The starting design is a 67-residue helical minibinder set against a tetratricopeptide repeat protein from Microbacteriaceae, or possibly one domain of it.

Target sequence: MRSSDALNEKVALLRLVGRLDEAWDMANLALRQARFSADREEICLARIRRAMVQRDLGKPETALIDLTSCVDEARSHEWAVAEALALLERGKLQFGLGEYKAALIDFRAAVTIRVRIGASASDIDNAMMATAIAESFVDEL

Starting binder: MPTQEETKELFEKSLKAPEPVMKDQKEKLEELKKEFMDAYNNGLPPEELFELLNNIMYKVFKLTEEK

Predicted structure:
């Protein structure tokens, strides 16, 4: 397992258990390491993951700006993995803001990309689950 | 604004999220279910109950995150 994978798993766990300041520090460490490597797609992915922590810290406006930048950058470079992740996470952020139709558009785009590139069943299922939840809110409202 | 009953029905429909694979994820899901039902049973006003549902479903998204 790559060291970046281990950092990313730890950030996800810290977010899950609510240790958000630690998650923030670790997300910034991961971004710094990605910038040092100069791998542009990895930098984009690290920015997406840091934006996830920003949302949890109650900074959704900043996170939305960063995720939109990441979607645009990933799309322009044809980084399909990063684009799908950025779309999925932007959709979750928009869902939390009550923008259910906008969330649904992003979720469906993420599913489309992940199916197209043959992503893992787990990654496809996660995007499809988010889509189903958003559809429920749009249909009930 | 959905009524309290409409919000509870939406909550129940949305609980079809994929089953967590880790013990901590299962424990967190049960905590979220209890949080919502406690608020519903205590008669939380409709706007507050719906806001709570929205926040809970975002946490459900986090339970299924990978990487």
């Amino acid at each position: 397992m790559r060291s970046s994978d281990a950092l990313n798993e730890k950030v996800a766990l810290l977010r899950l258990v609510g240790r958000l300041d630690e998650a923030w520090d670790m997300a910034n460490l991961a971004l710094r390491q990605a910038r040092f490597s100069a791998d542009r797609e990895e930098i984009c992915l690290a920015r997406i993951r840091r934006a996830m922590v920003q949302r949890d810290l109650g900074k959704p406006e900043t996170a939305l700006i960063d995720l939109t930048s990441c979607v645009d950058e990933a799309r322009s470079h044809e980084w399909a993995v990063a684009e799908a992740l950025a779309l999925l996470e932007r959709g979750k952020l928009q869902f939390g803001l009550g923008e259910y139709k906008a969330a649904l558009i992003d979720f469906r785009a993420a599913v489309t990309i992940r199916v197209r590139i043959g992503a893992s069943a787990s990654d496809i299922d996660n995007a499809m689950m988010a889509t189903a939840i958003a559809e429920s809110f749009v249909d009930e409202l | 604004m959905p009524t309290q009953e409409e919000t509870k029905e939406l909550f129940e429909k949305s609980l079809k999220a994929p089953e967590p694979v880790m013990k901590d994820q299962k424990e967190k899901l049960e905590e979220l279910k209890k949080e919502f039902m406690d608020a519903y049973n205590n008669g939380l006003p409709p706007e507050e109950l719906f806001e709570l549902l929205n926040n809970i479903m975002y946490k459900v998204f986090k339970l299924t995150e990978e990487k």

The binder's third helix makes most of the contact, laying Phe50, Leu53, Met57 and Phe61 along a hydrophobic target surface that includes Phe95, Ile133 and Phe137. Its first helix meets the target near Ser136 and Glu140, and its tail lies among charged target residues. All structures and binding changes here are computed by a predictive model, not measured.

Each design is built from, and compared with, the best so far, called the reference. Replaced residues always belong to the binder, and the partners they touch to the target.

## Design 1

Tyr58, in the third helix, rests against target Arg55 and Lys92 and hydrogen-bonds to Asp56. Is the tyrosine 58 to methionine variant predicted to bind more tightly than the start?

Result: Yes, far more tightly, and it becomes the reference. Met58 keeps the Lys92 contact and settles against Phe95 and Gly96. A flexible, nonpolar chain probably fits this edge of the hydrophobic surface better than a rigid ring.

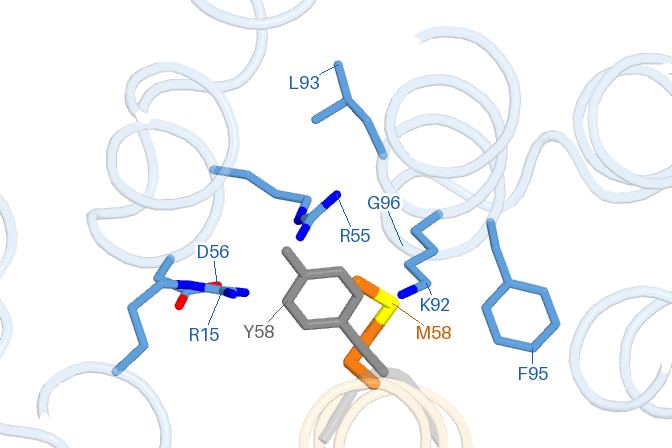
Tyrosine 58 to methionine, with the old side chain gray, the new one orange, and target residues including Arg55, Lys92 and Phe95 blue. Each close-up shows one of several predicted models, with close polar atoms joined by dashes; only those that persist from model to model count as bonds in the text.

## Design 2

Thr64, ending the third helix, touches target Met129 and makes a backbone hydrogen bond to Asn126. Does changing threonine 64 to lysine weaken predicted binding?

Result: Yes, greatly. The binder shifts, Lys64 finds no stable partner, and binder Lys62 no longer leans on target Arg15. A long, charged chain seems poorly suited to the spot beside nonpolar Met129.

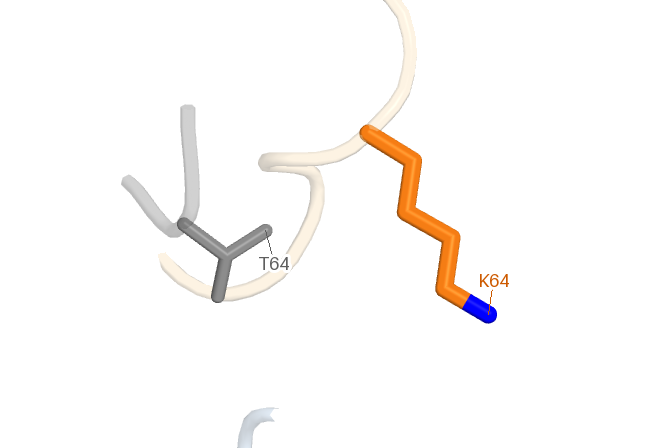
Threonine 64 to lysine, with the old binder overlaid on the new pose.

## Design 3

Suppose the binder changes asparagine 41 to aspartate, threonine 64 to alanine and glutamate 65 to aspartate. Asn41, in the second helix, has no lasting target contact; Thr64 meets Asn126 and Met129; and Glu65, in the tail, forms salt bridges with Arg15 and Lys92. Would that be a predicted upgrade?

Result: No, a large downgrade, and the binder cannot be placed reliably. Shorter side chains at 64 and 65 may fall short of their partners, though no replacement can be blamed alone.

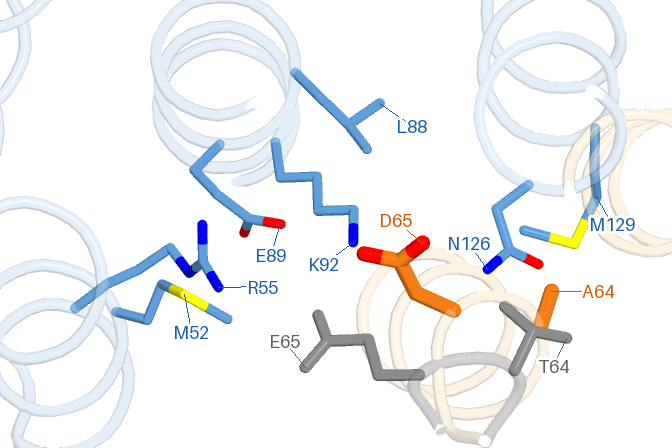
Threonine 64 to alanine and glutamate 65 to aspartate, overlaid on the earlier pose near target Lys92, Asn126 and Met129.

## Design 4

In the third helix, Asn54 hydrogen-bonds to target Tyr100 and the Gly96 backbone, Val60 grazes Met129 and Ile133, and Leu63 brushes Leu16. Good or bad for predicted binding: asparagine 54 to aspartate, valine 60 to leucine and leucine 63 to isoleucine?

Result: Very bad, leaving the pose uncertain. One plausible cause is that aspartate, unlike asparagine, cannot donate a side-chain hydrogen bond to a backbone carbonyl.

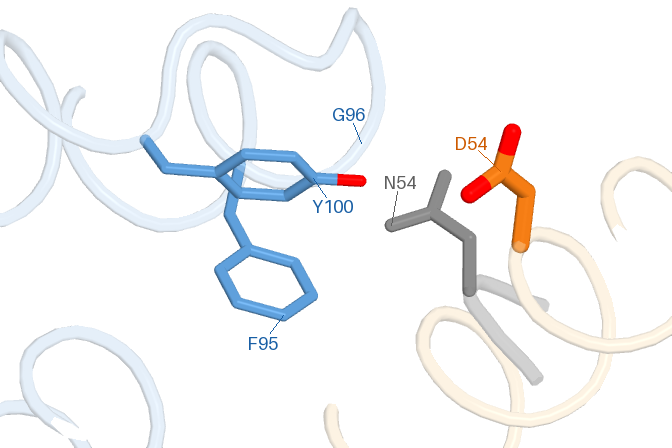
Asparagine 54 to aspartate, overlaid on the earlier pose near target Phe95, Gly96 and Tyr100.

## Design 5

Lys13, in the first helix, touches target Ser136 and pairs with Glu140. In the third, Lys62 touches Arg15 and pairs with Asp56, while Leu63 skims Leu16. Does predicted binding improve with lysine 13 to asparagine, lysine 62 to asparagine and leucine 63 to isoleucine?

Result: No, it declines sharply, and no dependable pose emerges. Removing both lysines' salt bridges at once may contribute, but the replacements cannot be separated here.

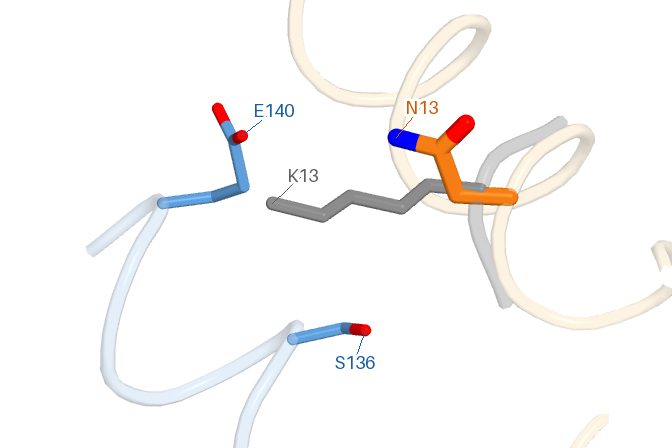
Lysine 13 to asparagine, overlaid on the earlier pose near target Ser136 and Glu140.

## Design 6

This design changes serine 14 to phenylalanine, lysine 62 to glutamate and glutamate 66 to glutamine. Ser14, in the first helix, lightly touches target Ile133, Ser136 and Phe137; Lys62 pairs with Asp56; and the tail's Glu66 has no regular partner. Is tighter binding predicted?

Result: No, modelled binding is weaker. Phe14 makes no stable contact, and Gln66 only grazes Arg114, Asp123 and Asn126. Glu62 puts a negative charge beside target Asp56, probably turning attraction into repulsion.

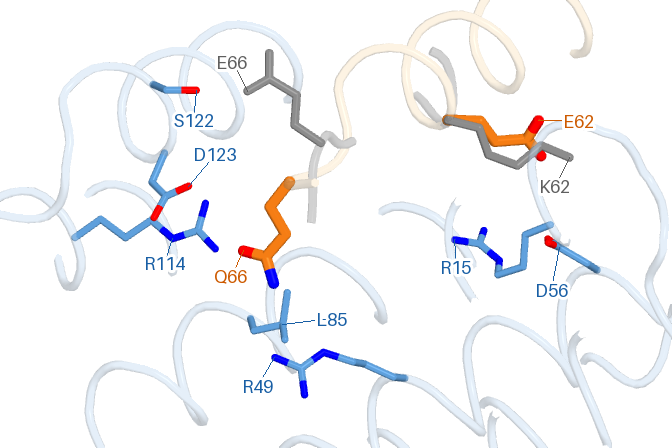
Lysine 62 to glutamate and glutamate 66 to glutamine, with target Arg15, Asp56, Arg114 and Asp123.

## Design 7

Ser14 sits at the fringe by target Ile133, Met58 lies against Lys92, Phe95 and Gly96, and Thr64 meets Asn126 and Met129. Do serine 14 to leucine, methionine 58 to histidine and threonine 64 to glutamine weaken predicted binding?

Result: Yes, by a wide margin. Leu14 has no steady partner, His58 keeps only Gly96, and Gln64 keeps Met129 but loses the bond to Asn126. That loss and the thinner packing at 58 are both likely contributors.

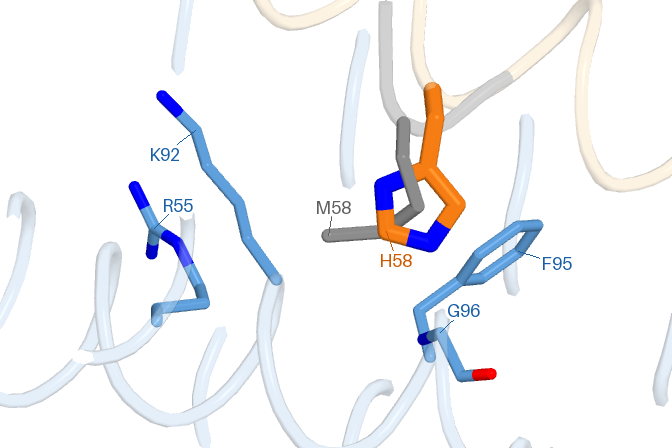
Methionine 58 to histidine, with target Arg55, Lys92, Phe95 and Gly96.

## Design 8

Suppose the replacements are phenylalanine 50 to tryptophan, methionine 58 to glutamate and glutamate 65 to asparagine. Phe50 nestles among target Tyr100, Phe137 and Leu141, Met58 covers Phe95, and Glu65 pairs with Arg15 and Lys92. Would predicted binding get an upgrade?

Result: No, a steep downgrade, without a trustworthy pose. Crowding at 50, a charge facing hydrophobic surface at 58 and the missing charge at 65 could each matter.

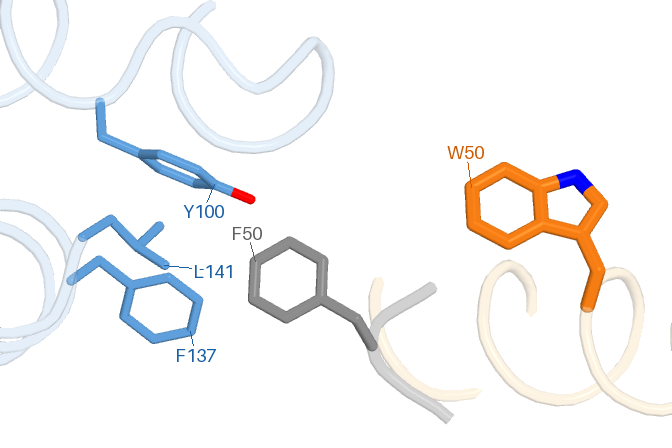
Phenylalanine 50 to tryptophan, overlaid on the earlier pose near target Tyr100, Phe137 and Leu141.

## Design 9

Lys62 contacts target Arg15 and Asp56, Thr64 contacts Asn126 and Met129, and Glu66 lacks a settled partner. Good or bad for predicted binding: lysine 62 to asparagine, threonine 64 to phenylalanine and glutamate 66 to aspartate?

Result: Very good, and all three join Met58 in the new reference. Asn62 only brushes Arg15, and Phe64 keeps threonine's partners. Asp66 gains a salt bridge with Arg114 and a hydrogen bond to Asn126, despite the like charge of target Asp123 nearby. These links may anchor the tail, although Asp66 is not tested alone.

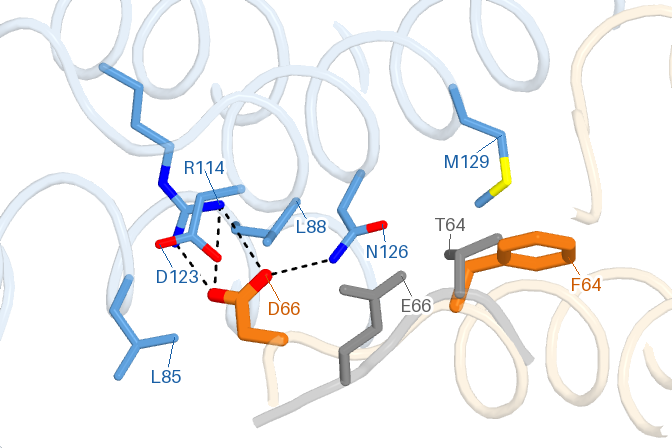
Threonine 64 to phenylalanine and glutamate 66 to aspartate near target Arg114, Asn126 and Met129, with the old binder overlaid on the new pose.

## Design 10

Ser14 skims target Ile133, Ser136 and Phe137; Phe50 sits against Tyr100, Phe137 and Leu141; and Phe64 rests on Met129. Compared with the reference, do serine 14 to asparagine, phenylalanine 50 to leucine and phenylalanine 64 to aspartate improve predicted binding?

Result: No, it declines greatly. Asn14 contacts Ile133 and hydrogen-bonds to Ser136, but Leu50 scarcely reaches Tyr100 and Phe137. Asp64 stays with Asn126 and loses Met129, a contact that binder Pro18, Val60 and Phe61 also lose. The lost hydrophobic packing probably outweighs the new bond.

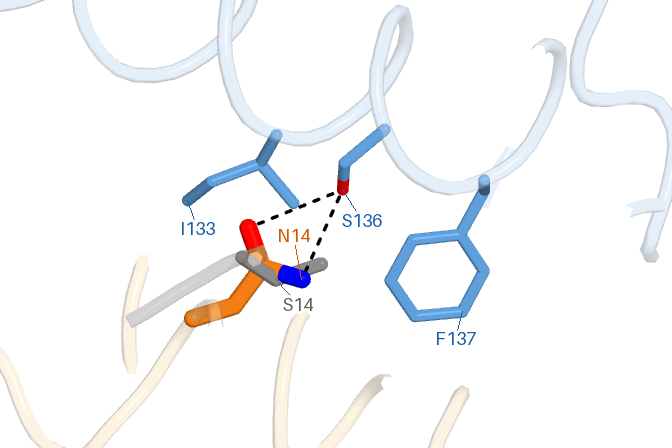
Serine 14 to asparagine, with target Ile133, Ser136 and Phe137.

## Design 11

Ala17, in the first helix, grazes target Met129, Ala132 and Ile133; Val60 rests on Met129; and Glu65 pairs with Arg15. Is a variant with alanine 17 to leucine, valine 60 to arginine and glutamate 65 to leucine predicted to bind more tightly?

Result: No, computed binding is much weaker. Leu17 presses against Ala132 and Ile133, and Leu65 against Ala12, Leu13 and Leu16, while Arg60 makes only glancing contact. The added packing apparently cannot offset losing the salt bridge, the close fit at 60 and binder Phe64's backbone bond to target Asn126.

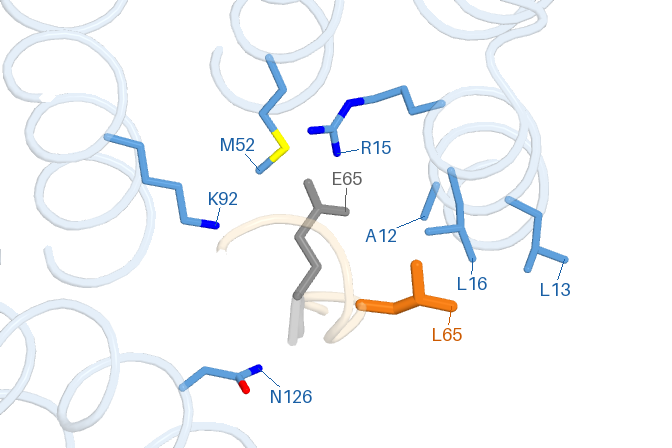
Glutamate 65 to leucine, with target Ala12, Leu13, Arg15 and Leu16.

## Design 12

Asn62 makes only faint contact with target Arg15. Does changing asparagine 62 to lysine, the starting residue, make this a weaker binder?

Result: No, predicted binding is about the same, and the reference keeps Asn62. Lys62 regains the Asp56 salt bridge and hydrogen-bonds to the Arg15 backbone, but also approaches that arginine's positive charge. The effects may roughly cancel.

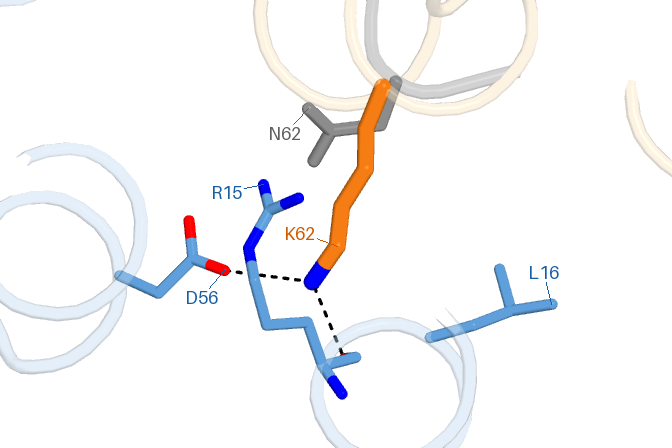
Asparagine 62 to lysine, with target Arg15, Leu16 and Asp56.

## Design 13

Suppose the binder changes lysine 13 to arginine, serine 14 to tryptophan and aspartate 66 to tyrosine. Lys13 pairs with target Asp139 and Glu140, Ser14 lies loosely by Ile133 and Phe137, and Asp66 holds Arg114 and Asn126. Would that be a predicted upgrade?

Result: No, a major downgrade. Arg13 bonds to the Phe137 backbone, Trp14 covers Ile133 and Phe137, and Tyr66 turns to Ala12 and Leu16. The salt bridges at 13 and 66 disappear, as does packing around target Leu141, which together may explain the drop.

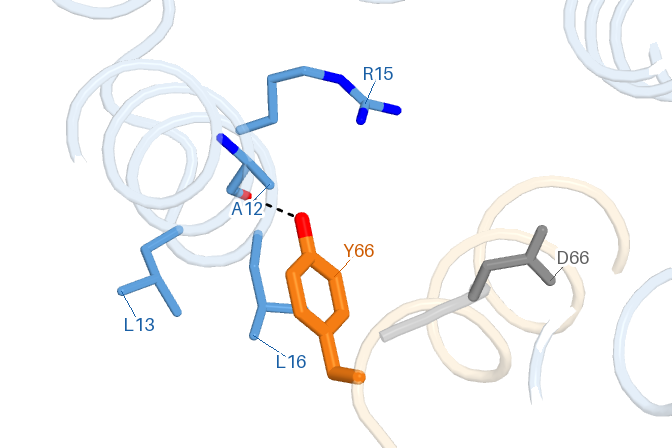
Aspartate 66 to tyrosine near target Ala12 and Leu16, with the old binder overlaid on the new pose.

## Design 14

Phe61 fills a target pocket of Lys92, Phe95, Phe107, Met129, Ala130 and Ile133. Lys13 pairs with Asp139 and Glu140, and Phe64 meets Asn126 and Met129. Good or bad for predicted binding: lysine 13 to histidine, phenylalanine 61 to leucine and phenylalanine 64 to arginine?

Result: Very bad. His13 forms no salt bridges, Leu61 misses Phe107 and Met129, and Arg64 leaves Met129 to pair with Asp125. That new pairing seems too little to repay the combined losses.

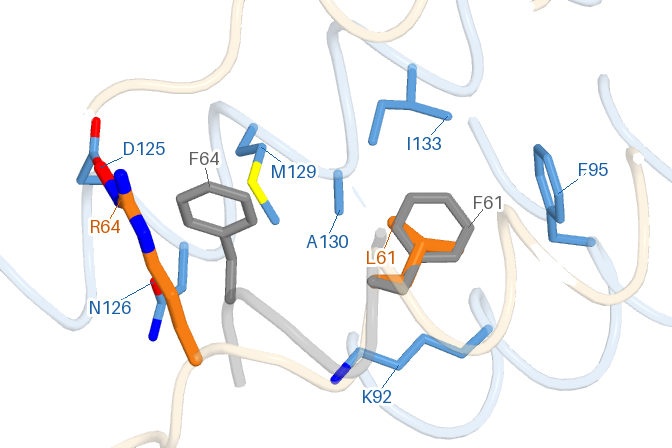
Phenylalanine 61 to leucine and phenylalanine 64 to arginine, with target Phe95, Phe107, Asp125 and Met129.

## Design 15

Glu9, in the first helix, has no consistent target contact; Asn62 brushes Arg15; and Phe64 meets Asn126 and Met129. Does predicted binding improve with glutamate 9 to isoleucine, asparagine 62 to phenylalanine and phenylalanine 64 to threonine?

Result: Yes, it improves, and this becomes the reference. Ile9 just reaches Glu140, Phe62 lies against Arg15 and Leu16, and Thr64 keeps the same partners. Binder Ser14, Pro18 and Val21 also gain contacts. The ring's packing and the removal of an acid near target Glu140 may both help, but neither is isolated.

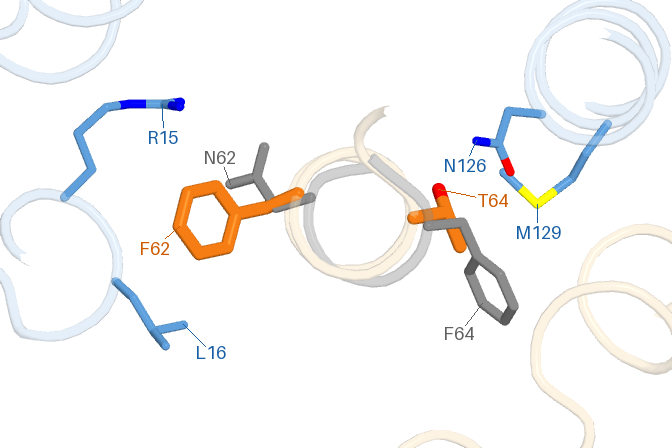
Asparagine 62 to phenylalanine and phenylalanine 64 to threonine, with target Arg15, Leu16, Asn126 and Met129.

## Design 16

Leu10, in the first helix, contacts target Ser136, Phe137, Glu140 and Leu141; Leu53 also touches Phe137; and Glu65 pairs with Arg15 and Arg55. Is tighter binding predicted with leucine 10 to proline, leucine 53 to tyrosine and glutamate 65 to arginine?

Result: No, expected binding is far weaker, and the binder's placement is uncertain. Proline may disrupt the helix, tyrosine may crowd Phe137, and Arg65 may repel the target's arginines.

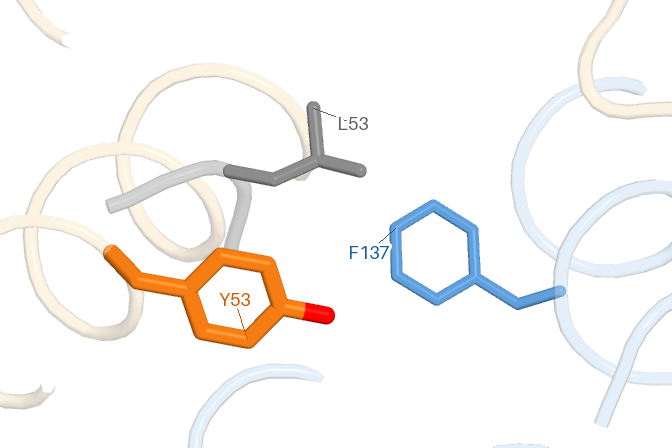
Leucine 53 to tyrosine, overlaid on the earlier pose near target Phe137.

## Design 17

Phe61 sits among target Lys92, Phe95, Phe107, Ala130 and Ile133. Does changing phenylalanine 61 to isoleucine weaken predicted binding?

Result: Yes, severely. Ile61 keeps Lys92, Phe95 and Ile133 but loses Phe107 and Ala130. As the only replacement, it accounts for the drop, probably because a short, branched chain cannot fill the pocket as the ring does.

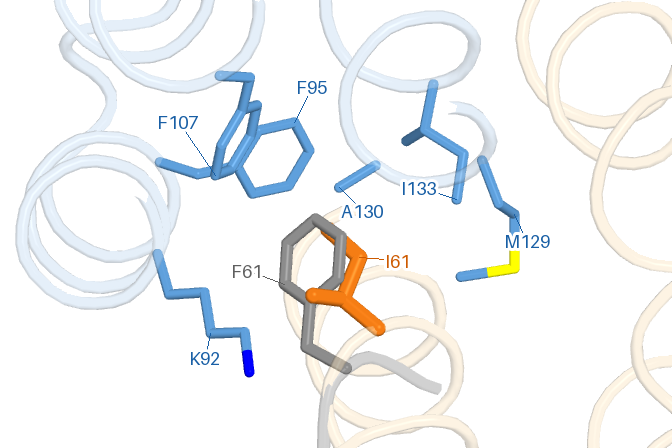
Phenylalanine 61 to isoleucine, with target Phe95, Phe107, Ala130 and Ile133.

## What the predictions favor

Design 15 is the best overall and is predicted to bind far better than the start. It carries glutamate 9 to isoleucine, tyrosine 58 to methionine, lysine 62 to phenylalanine and glutamate 66 to aspartate.

Final binder: MPTQEETKILFEKSLKAPEPVMKDQKEKLEELKKEFMDAYNNGLPPEELFELLNNIMMKVFFLTEDK

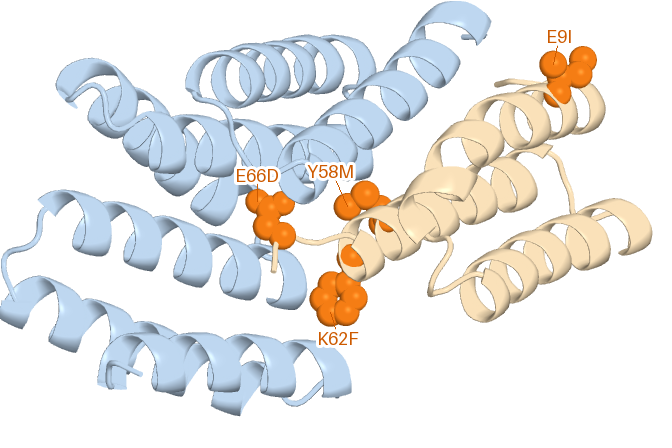
The final complex, with the target pale blue, the binder pale orange, and side chains that differ from the start as orange spheres.

The predictions favor a hydrophobic face, built from binder Leu10, Phe50, Leu53, Met57, Met58, Val60 and Phe61, over target Phe95, Met129, Ile133 and Phe137. Single replacements give the clearest preferences: phenylalanine over isoleucine at 61, methionine over tyrosine at 58, and threonine over lysine at 64. Position 64 also accommodates phenylalanine. Position 62 accepts lysine or asparagine about equally and holds phenylalanine in the best design.

Around that face, the favored binder matches the target's polar groups: Lys13 with target Asp139 and Glu140, Asn54 with target Tyr100 and nearby backbone, and acidic residues at 65 and 66 with target Arg15, Arg55 and Arg114.

The predictions argue against shrinking Phe61 or putting a charge at 64. More tentatively, since these replacements come in groups, they also disfavor replacing Phe50, placing acids at 54, 58 or 62, arginine at 60 or proline at 10, and giving up the salt bridges at 13, 65 and 66.